Replacements in an antibody Fv modelled against a bacterial DUF6883 domain-containing protein

The target is a bacterial DUF6883 domain-containing protein: MKLPNAEQLVVGREKIEDYLLNPTHRYGASKAHCFGQFGFRAEHWELLAQSLREHGQLHEVTKVKQSVFGPRYEVDGTLPAPDGRTPRVRTVWQHDRGQQLAPRLVTAYPLEEVEP

The starting Fv, with heavy and light chains each numbered sequentially: VH: EVQLQESGPSLVKPSQTLSLTCSVTGDSFSDAIWSWIRKFPGNKLEYMGYILSSGGAYYHPSLKSRISITRDTSKNQHYLQLSSVTTEDTATYYCANYAGSYWGEGTLVTVSA VL: DIVLTQSPATLSVTPGDSVSLSCRASQSVELFIHWYQQKSHESPRLLIKYASILASGIPSRFSGSGSGTDFTLSINSVETEDFGMYFCQQYTSLPRTFGGGTKLEIK

Structure prediction before any mutation:
């Protein structure tokens, strides 16, 4: 199955700049380091945001968990990076109660891979 | 529905600067990454570069010394400038979104004396 | 730069025939290939994204397959509106590159 309303997935600028590409974030610093090694940069946040939206549109849902705010989806698959690599990434999406909105990105992280 | 339209001169002299405008209408403009692509005589396509909503740009390495892509968010427009043109820059120029799902109609630019 | 080689350069067919167009990459692009159609005097039209996903509004007679370096666009029962140019495009690495195209023409 695919994410619902996948053509309208929401990836917020603050999620990218303040969390996923912020090397000083208490919970996101390791993710920022990993994405940075693939060539993603906070000053070009739009590239990671677009890649994560495409990741959610193209790959199938691998897990669904219920939460107090509605269903939470996990999506695993490859994502093209600026340095030409295609790391395997997990994206996590929340579909908030109300169902008129497309899912929004909660987090993303590369799955463990051996670097060449 | 997003629509793109290129505009600008169809004839440019060698050594001058080619300047084109892409006008965007629709509801997705502010989050988009916008690209310029050209098609040479003989059906060869070249991805020239893109511009981000933040104003950052990527340029094809072969064009990097001559190309500028800029934007005006208040007008929903982005611009291509290619300096020091030669007859080898004769092509149909397209603007498109980064995903490639929306393309302008294209504009033929001929570079000749 | 990743080079995409399309074959054949020209394919002459009668409406109703089924055809396959090849795109081969100089190095792995995983599944990050788009296919475009371009008819005379028109802009490119996205047909297939991510090697095999039909773009919005594209007839089901179009399909894509392949991975890594070897990709195929198939048209089941060619219709008269299908004649024109077909391009593959990789988006794994910058610069994004296009194949040289296959011209589909009426026999």

All structures and effects described here are computational predictions, and none has been confirmed by experiment.

1. Heavy p.Tyr98His replaces a CDR-H3 tyrosine that rests against target Gln50. The mutant looks like a far worse binder in the prediction than the starting design, which remains the current lead. It has no reliable pose from which to read contacts. Possibly the smaller, more polar imidazole is a poor substitute for a six-membered ring against this target helix.

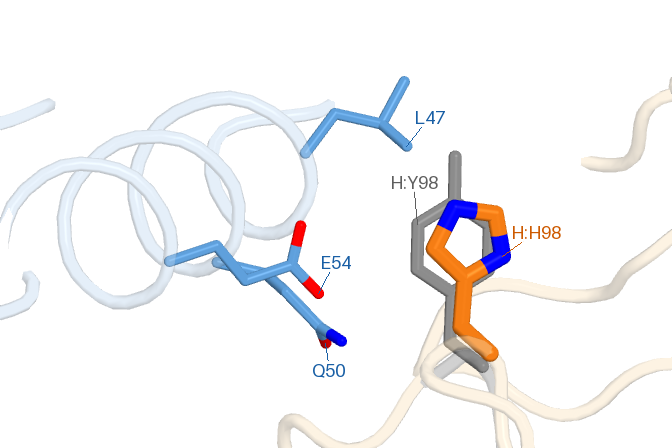
Heavy p.Tyr98His with target Leu47, Gln50 and Glu54; in close-ups the old side chain is gray, the new one orange and the target's residues blue. In every panel, a dashed line is a polar contact in that particular model; the description keeps to bonds found in a majority of the models.

2. Heavy p.Ile33Val/p.Ser54Asp alters CDR-H1 Ile33, which lies against target Glu46, Leu47 and Gln50, and CDR-H2 Ser54, which hydrogen-bonds to Glu46 through backbone and side chain. This form is predicted to grip the target far less tightly and is dropped. Its placement is uncertain. Aspartate may repel Glu46 and valine may leave a gap, but the two effects cannot be separated.

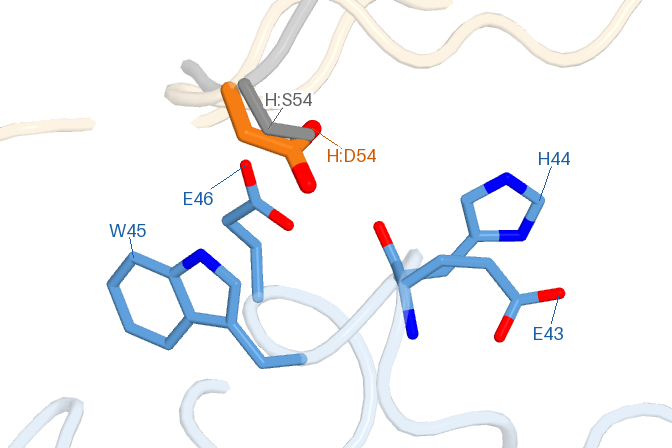
Heavy p.Ser54Asp, laid onto the earlier design's pose, with target Glu43, His44, Trp45 and Glu46.

3. Heavy p.Leu52Thr changes a CDR-H2 leucine touching target His44, Glu46 and Leu47. Given this replacement, the Fv is predicted to bind better, and the mutant becomes the current lead. Thr52 hydrogen-bonds to Glu46. Heavy Tyr50 trades its contact with target Leu47 for packing and a hydrogen bond with His44, while heavy Tyr98 picks up Leu47. A short hydroxyl side chain seems to suit the carboxylate and leave room for Tyr50.

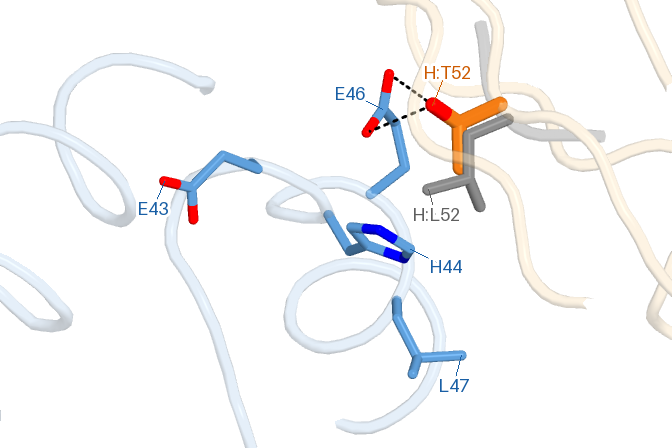
Heavy p.Leu52Thr with target Glu43, His44, Glu46 and Leu47.

4. Light p.Phe32Arg/p.Tyr50Trp replaces CDR-L1 Phe32, which covers target Thr78, Leu79, Pro80 and Thr86, and CDR-L2 Tyr50, which meets target Leu58 and His59. Grafting both onto the current lead greatly loosens its predicted grip, so neither is kept. Arg32 hydrogen-bonds to Thr78 but gives up Leu79 and Thr86. Trp50 keeps both neighbours and bonds to the Leu58 backbone, while heavy Tyr50 loses target His44. The added hydrogen bonds apparently do not repay these losses, though neither replacement can be blamed alone.

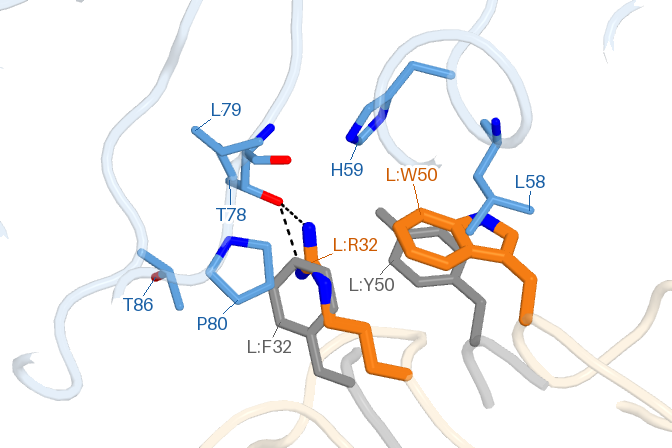
Light p.Phe32Arg/p.Tyr50Trp with target Leu58, His59, Thr78, Leu79, Pro80 and Thr86.

5. Heavy p.Gly56Ala adds a methyl group where CDR-H2 only grazes target Glu43 and His44. In the model this mutant looks like a better binder, and it becomes the current lead. Ala56 sits against His44, and light Leu94 gains a backbone-to-backbone hydrogen bond with target Pro82. The methyl probably fills a small space beside the histidine and may also steady the loop.

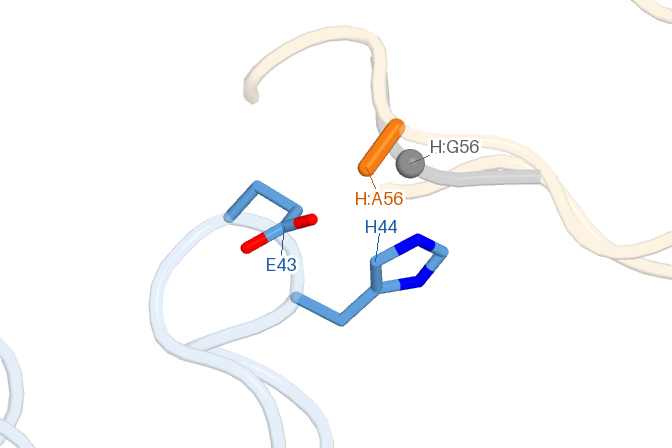
Heavy p.Gly56Ala with target Glu43 and His44.

6. Light p.Phe32Ala removes a ring that now touches target Leu58, Thr78, Leu79, Pro80 and Thr86. The alanine form is expected to hold the target far less tightly and is discarded. Ala32 reaches only Pro80, and light Glu30 loses Thr78. New contacts from light Tyr50, Tyr91 and Thr92 do not compensate. This single replacement suggests that the phenyl ring anchors the light chain on a largely nonpolar patch.

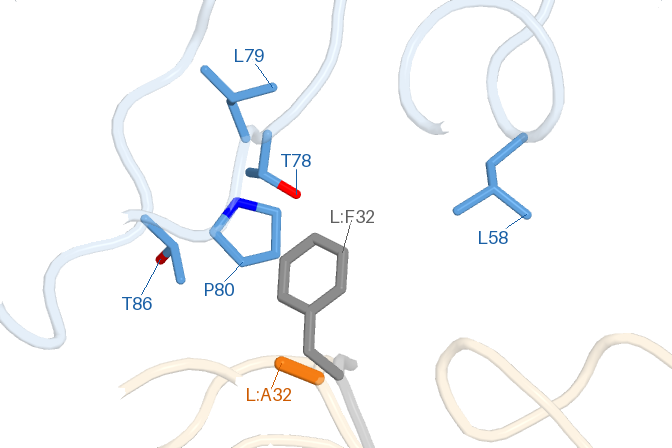
Light p.Phe32Ala with target Leu58, Thr78, Leu79, Pro80 and Thr86.

7. Heavy p.Thr52Leu/p.Ala56Tyr changes the threonine bonded to target Glu46 and the alanine beside target His44. With both replacements the Fv is predicted to bind worse, and the current lead stands. Leu52 again touches His44, Glu46 and Leu47, and Tyr56 lies against His44. However, the hydrogen bonds from heavy positions 52 and 50 disappear, as does that from light Leu94. Leucine could account for this by undoing the arrangement of mutant 3, so the effect of Tyr56 is unresolved.

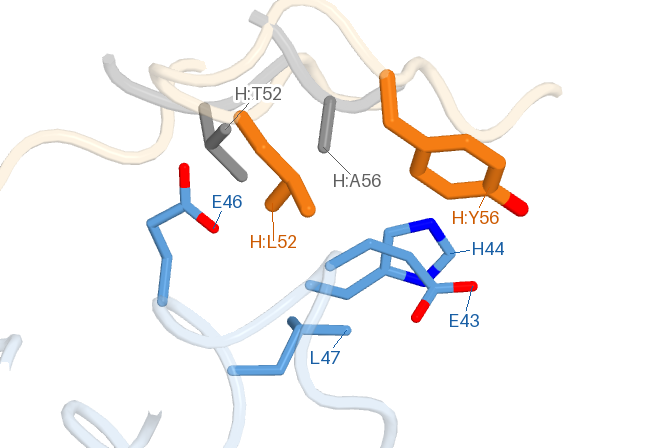
Heavy p.Thr52Leu/p.Ala56Tyr with target Glu43, His44, Glu46 and Leu47.

8. Heavy p.Asp31Ile replaces a CDR-H1 aspartate that touches target Trp45 and forms a salt bridge with target Arg53. Introducing it leaves the predicted grip essentially unchanged, and Asp31 is retained. Ile31 makes no persistent contact, while heavy Ala32 comes to rest on target Glu46. The salt bridge may be worth little, as is common for exposed ion pairs, or the new contact may offset its loss.

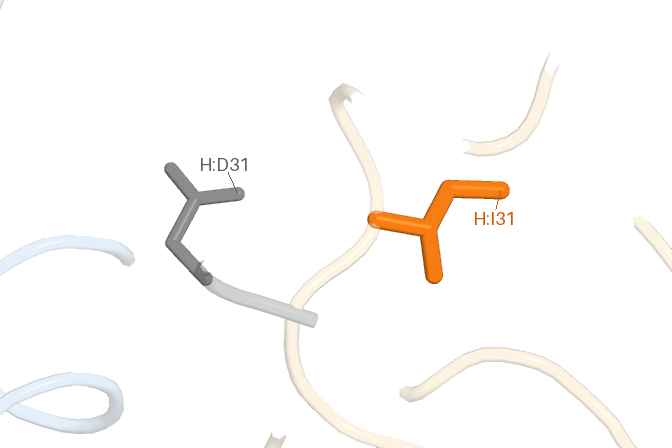
Heavy p.Asp31Ile, with the old binder laid onto the new pose and no target residue near enough to draw.

9. Light p.Leu31Gln/p.Ser93Ala alters CDR-L1 Leu31, which has no stable target contact, and CDR-L3 Ser93, which skims the target loop from Ala81 to Gly84. The mutant is predicted to be a better binder and becomes the current lead, with both replacements. Gln31 only brushes target Leu58, His59 and Thr78, and Ala93 stays as marginal as serine. These contacts do not explain the gain or show which replacement supplies it.

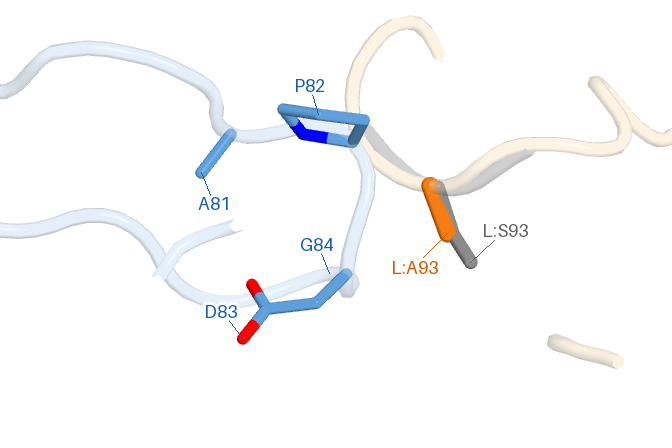
Light p.Ser93Ala with target Ala81, Pro82, Asp83 and Gly84.

10. Heavy p.Tyr58Ser shortens a CDR-H2 residue in glancing contact with target His44. The serine form grips less tightly in the model and is not adopted. Ser58 still grazes His44, but heavy Tyr98 loses target Gln50, and light Tyr91 loses its packing and hydrogen bond with target Glu54. Since the losses lie elsewhere, the ring may support the binding surface indirectly.

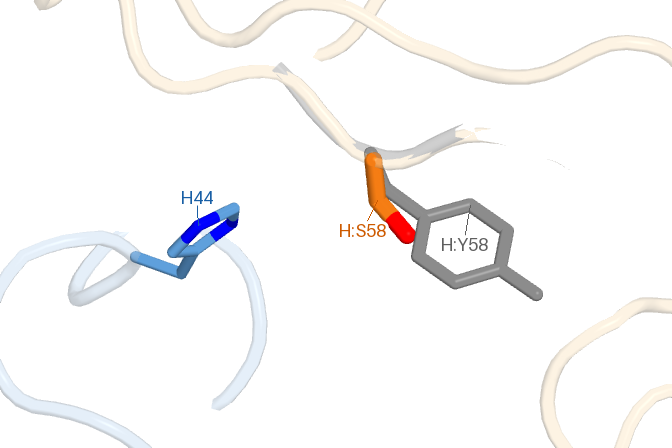
Heavy p.Tyr58Ser with target His44.

11. Heavy p.Tyr98Phe removes the hydroxyl from the ring lying on target Leu47 and Gln50. Given phenylalanine, the Fv is expected to bind no differently, and the current lead keeps tyrosine. Phe98 preserves both contacts. Together with mutant 1, this suggests that the six-membered aromatic ring matters and its hydroxyl is dispensable.

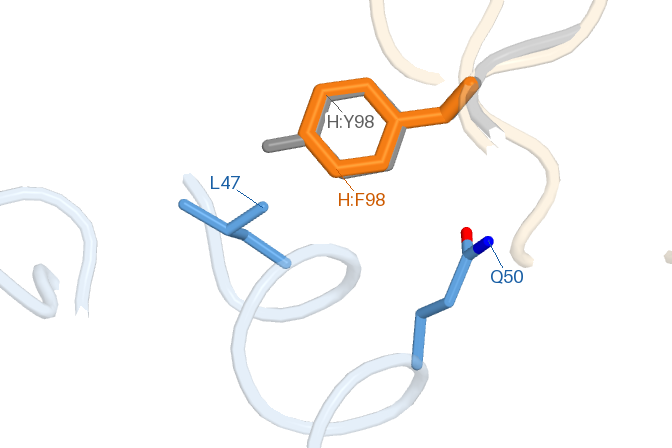
Heavy p.Tyr98Phe with target Leu47 and Gln50.

12. Heavy p.Ser54Arg replaces the serine whose backbone and hydroxyl both bond to target Glu46. Placing arginine on the current lead loosens its predicted grip, so serine stays. Arg54 keeps the backbone bond and lies against Glu46, but loses the side-chain bond and comes close to target Arg13. Heavy Tyr98, light Phe32 and light Tyr91 also lose contacts. Although a positive charge might seem to suit Glu46, the long side chain probably meets repulsion from Arg13.

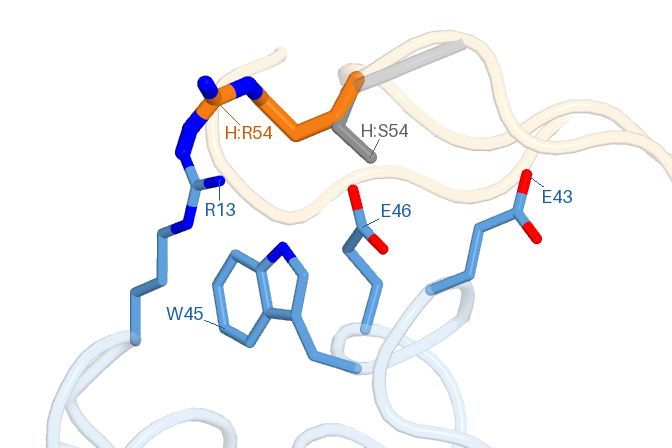
Heavy p.Ser54Arg with target Arg13, Glu43, Trp45 and Glu46.

13. Light p.Ser28Gly/p.Glu30Gln changes CDR-L1 Ser28, at the fringe of target Gly84, and Glu30, which hydrogen-bonds to target Thr78 and touches Thr86. The computed result is a worse binder, and the current lead is unchanged. Gly28 has no lasting contact and Gln30 retains only Thr86. Light Phe32 loses target Leu58, and light Tyr91 loses target Glu54. The amide may be a weaker acceptor for Thr78 than the carboxylate, but added flexibility from glycine could also contribute.

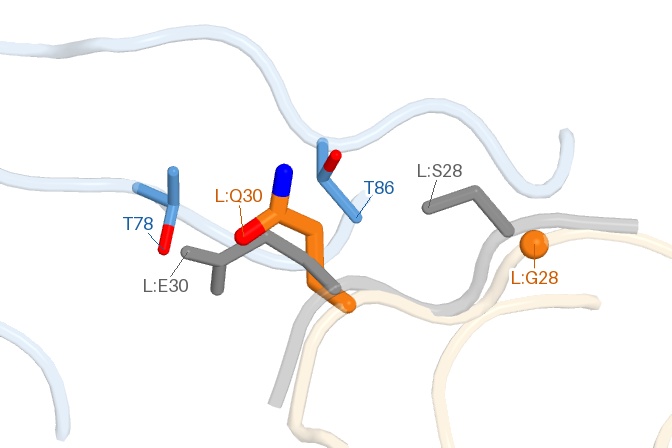
Light p.Ser28Gly/p.Glu30Gln with target Thr78 and Thr86.

14. Light p.Ala93Asn enlarges the residue that skirts target Ala81 to Gly84. This form is expected to grip less tightly, and alanine is retained. Asn93 settles against Gly84 without gaining a hydrogen bond, and heavy Tyr98 loses target Gln50. A larger polar group may crowd the loop and tilt the Fv, although the local contacts give no clear cause.

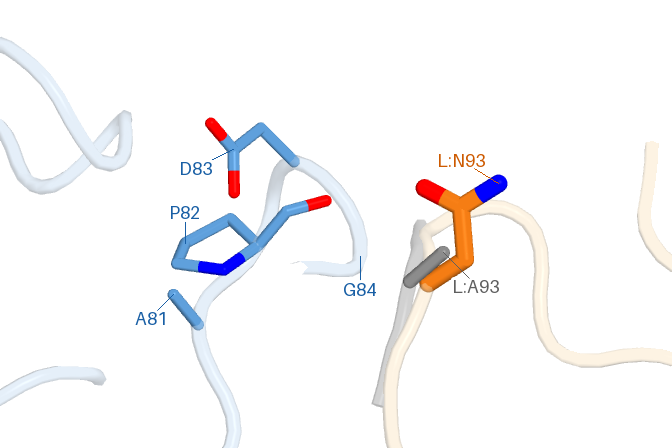
Light p.Ala93Asn with target Ala81, Pro82, Asp83 and Gly84.

15. Heavy p.Thr52Leu, this time alone, replaces the threonine that hydrogen-bonds to target Glu46. With leucine restored, the Fv is predicted to bind far worse, so Thr52 stays. Leu52 spreads over target His44, Glu46 and Leu47, and heavy Tyr50 again turns from His44 to Leu47. The side-chain bonds of heavy positions 52 and 54 to Glu46 are lost, though heavy Ser53 gains a backbone bond to it. In agreement with mutants 3 and 7, the polar network appears to outweigh broader hydrophobic contact.

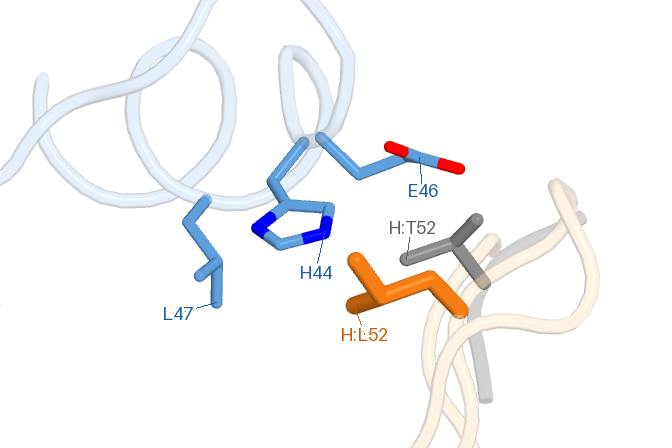
Heavy p.Thr52Leu with target His44, Glu46 and Leu47.

16. Heavy p.Tyr50Thr replaces the CDR-H2 tyrosine that rests on and hydrogen-bonds to target His44. Grafting it onto the current lead greatly weakens the modelled grip, and it is rejected. Thr50 has no consistent contact, the pose shifts, and heavy Tyr98, light Phe32 and light Tyr91 all lose interactions. Threonine also carries a hydroxyl but is presumably too short to reach His44.

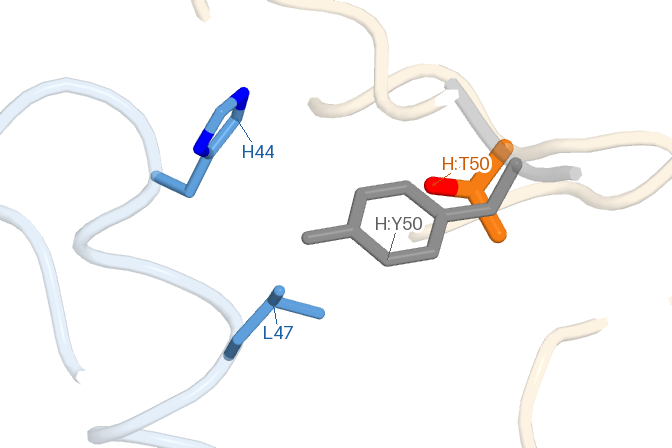
Heavy p.Tyr50Thr with target His44 and Leu47.

The best design overall is mutant 9, carrying heavy p.Leu52Thr/p.Gly56Ala and light p.Leu31Gln/p.Ser93Ala. It has a confidently modelled interface and is predicted to bind far better than the starting Fv.

Its sequence is: VH: EVQLQESGPSLVKPSQTLSLTCSVTGDSFSDAIWSWIRKFPGNKLEYMGYITSSGAAYYHPSLKSRISITRDTSKNQHYLQLSSVTTEDTATYYCANYAGSYWGEGTLVTVSA VL: DIVLTQSPATLSVTPGDSVSLSCRASQSVEQFIHWYQQKSHESPRLLIKYASILASGIPSRFSGSGSGTDFTLSINSVETEDFGMYFCQQYTALPRTFGGGTKLEIK

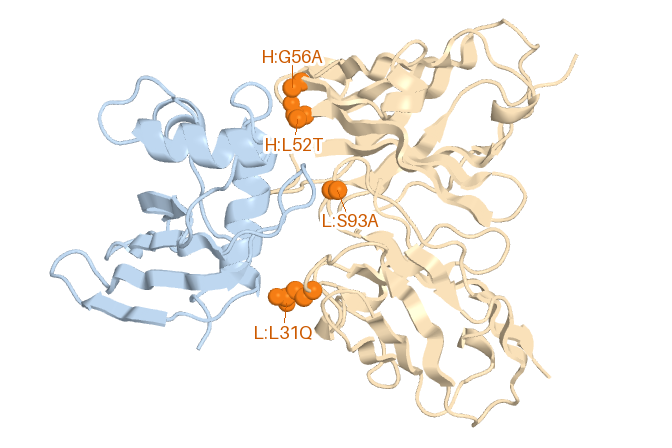
The whole final complex, with the target pale blue, the binder pale orange and side chains that differ from the start as orange spheres.

Against target His44 and Glu46, the predictions favor short hydroxyl side chains at heavy 52 and 54, a tyrosine at heavy 50 long enough to bond to the histidine, and alanine over glycine at heavy 56. Target Leu47 and Gln50 are best met by tyrosine or phenylalanine at heavy 98, alongside heavy Ile33, which was never varied alone.

On the light chain, they favor Phe32 across the patch from target Leu58 to Pro80, and alanine over asparagine at position 93. Light Glu30 bonded to target Thr78 and light Gln31 have support only from paired replacements. Light Tyr91 and Leu94 add hydrogen bonds to target Glu54 and Pro82, but are untested.

The predictions disfavor leucine at heavy 52, arginine and possibly aspartate at heavy 54, histidine at heavy 98, and small side chains in place of heavy Tyr50, heavy Tyr58 or light Phe32. Overall, they favor keeping the aromatic anchors and fitting small, uncharged side chains around target His44 and Glu46.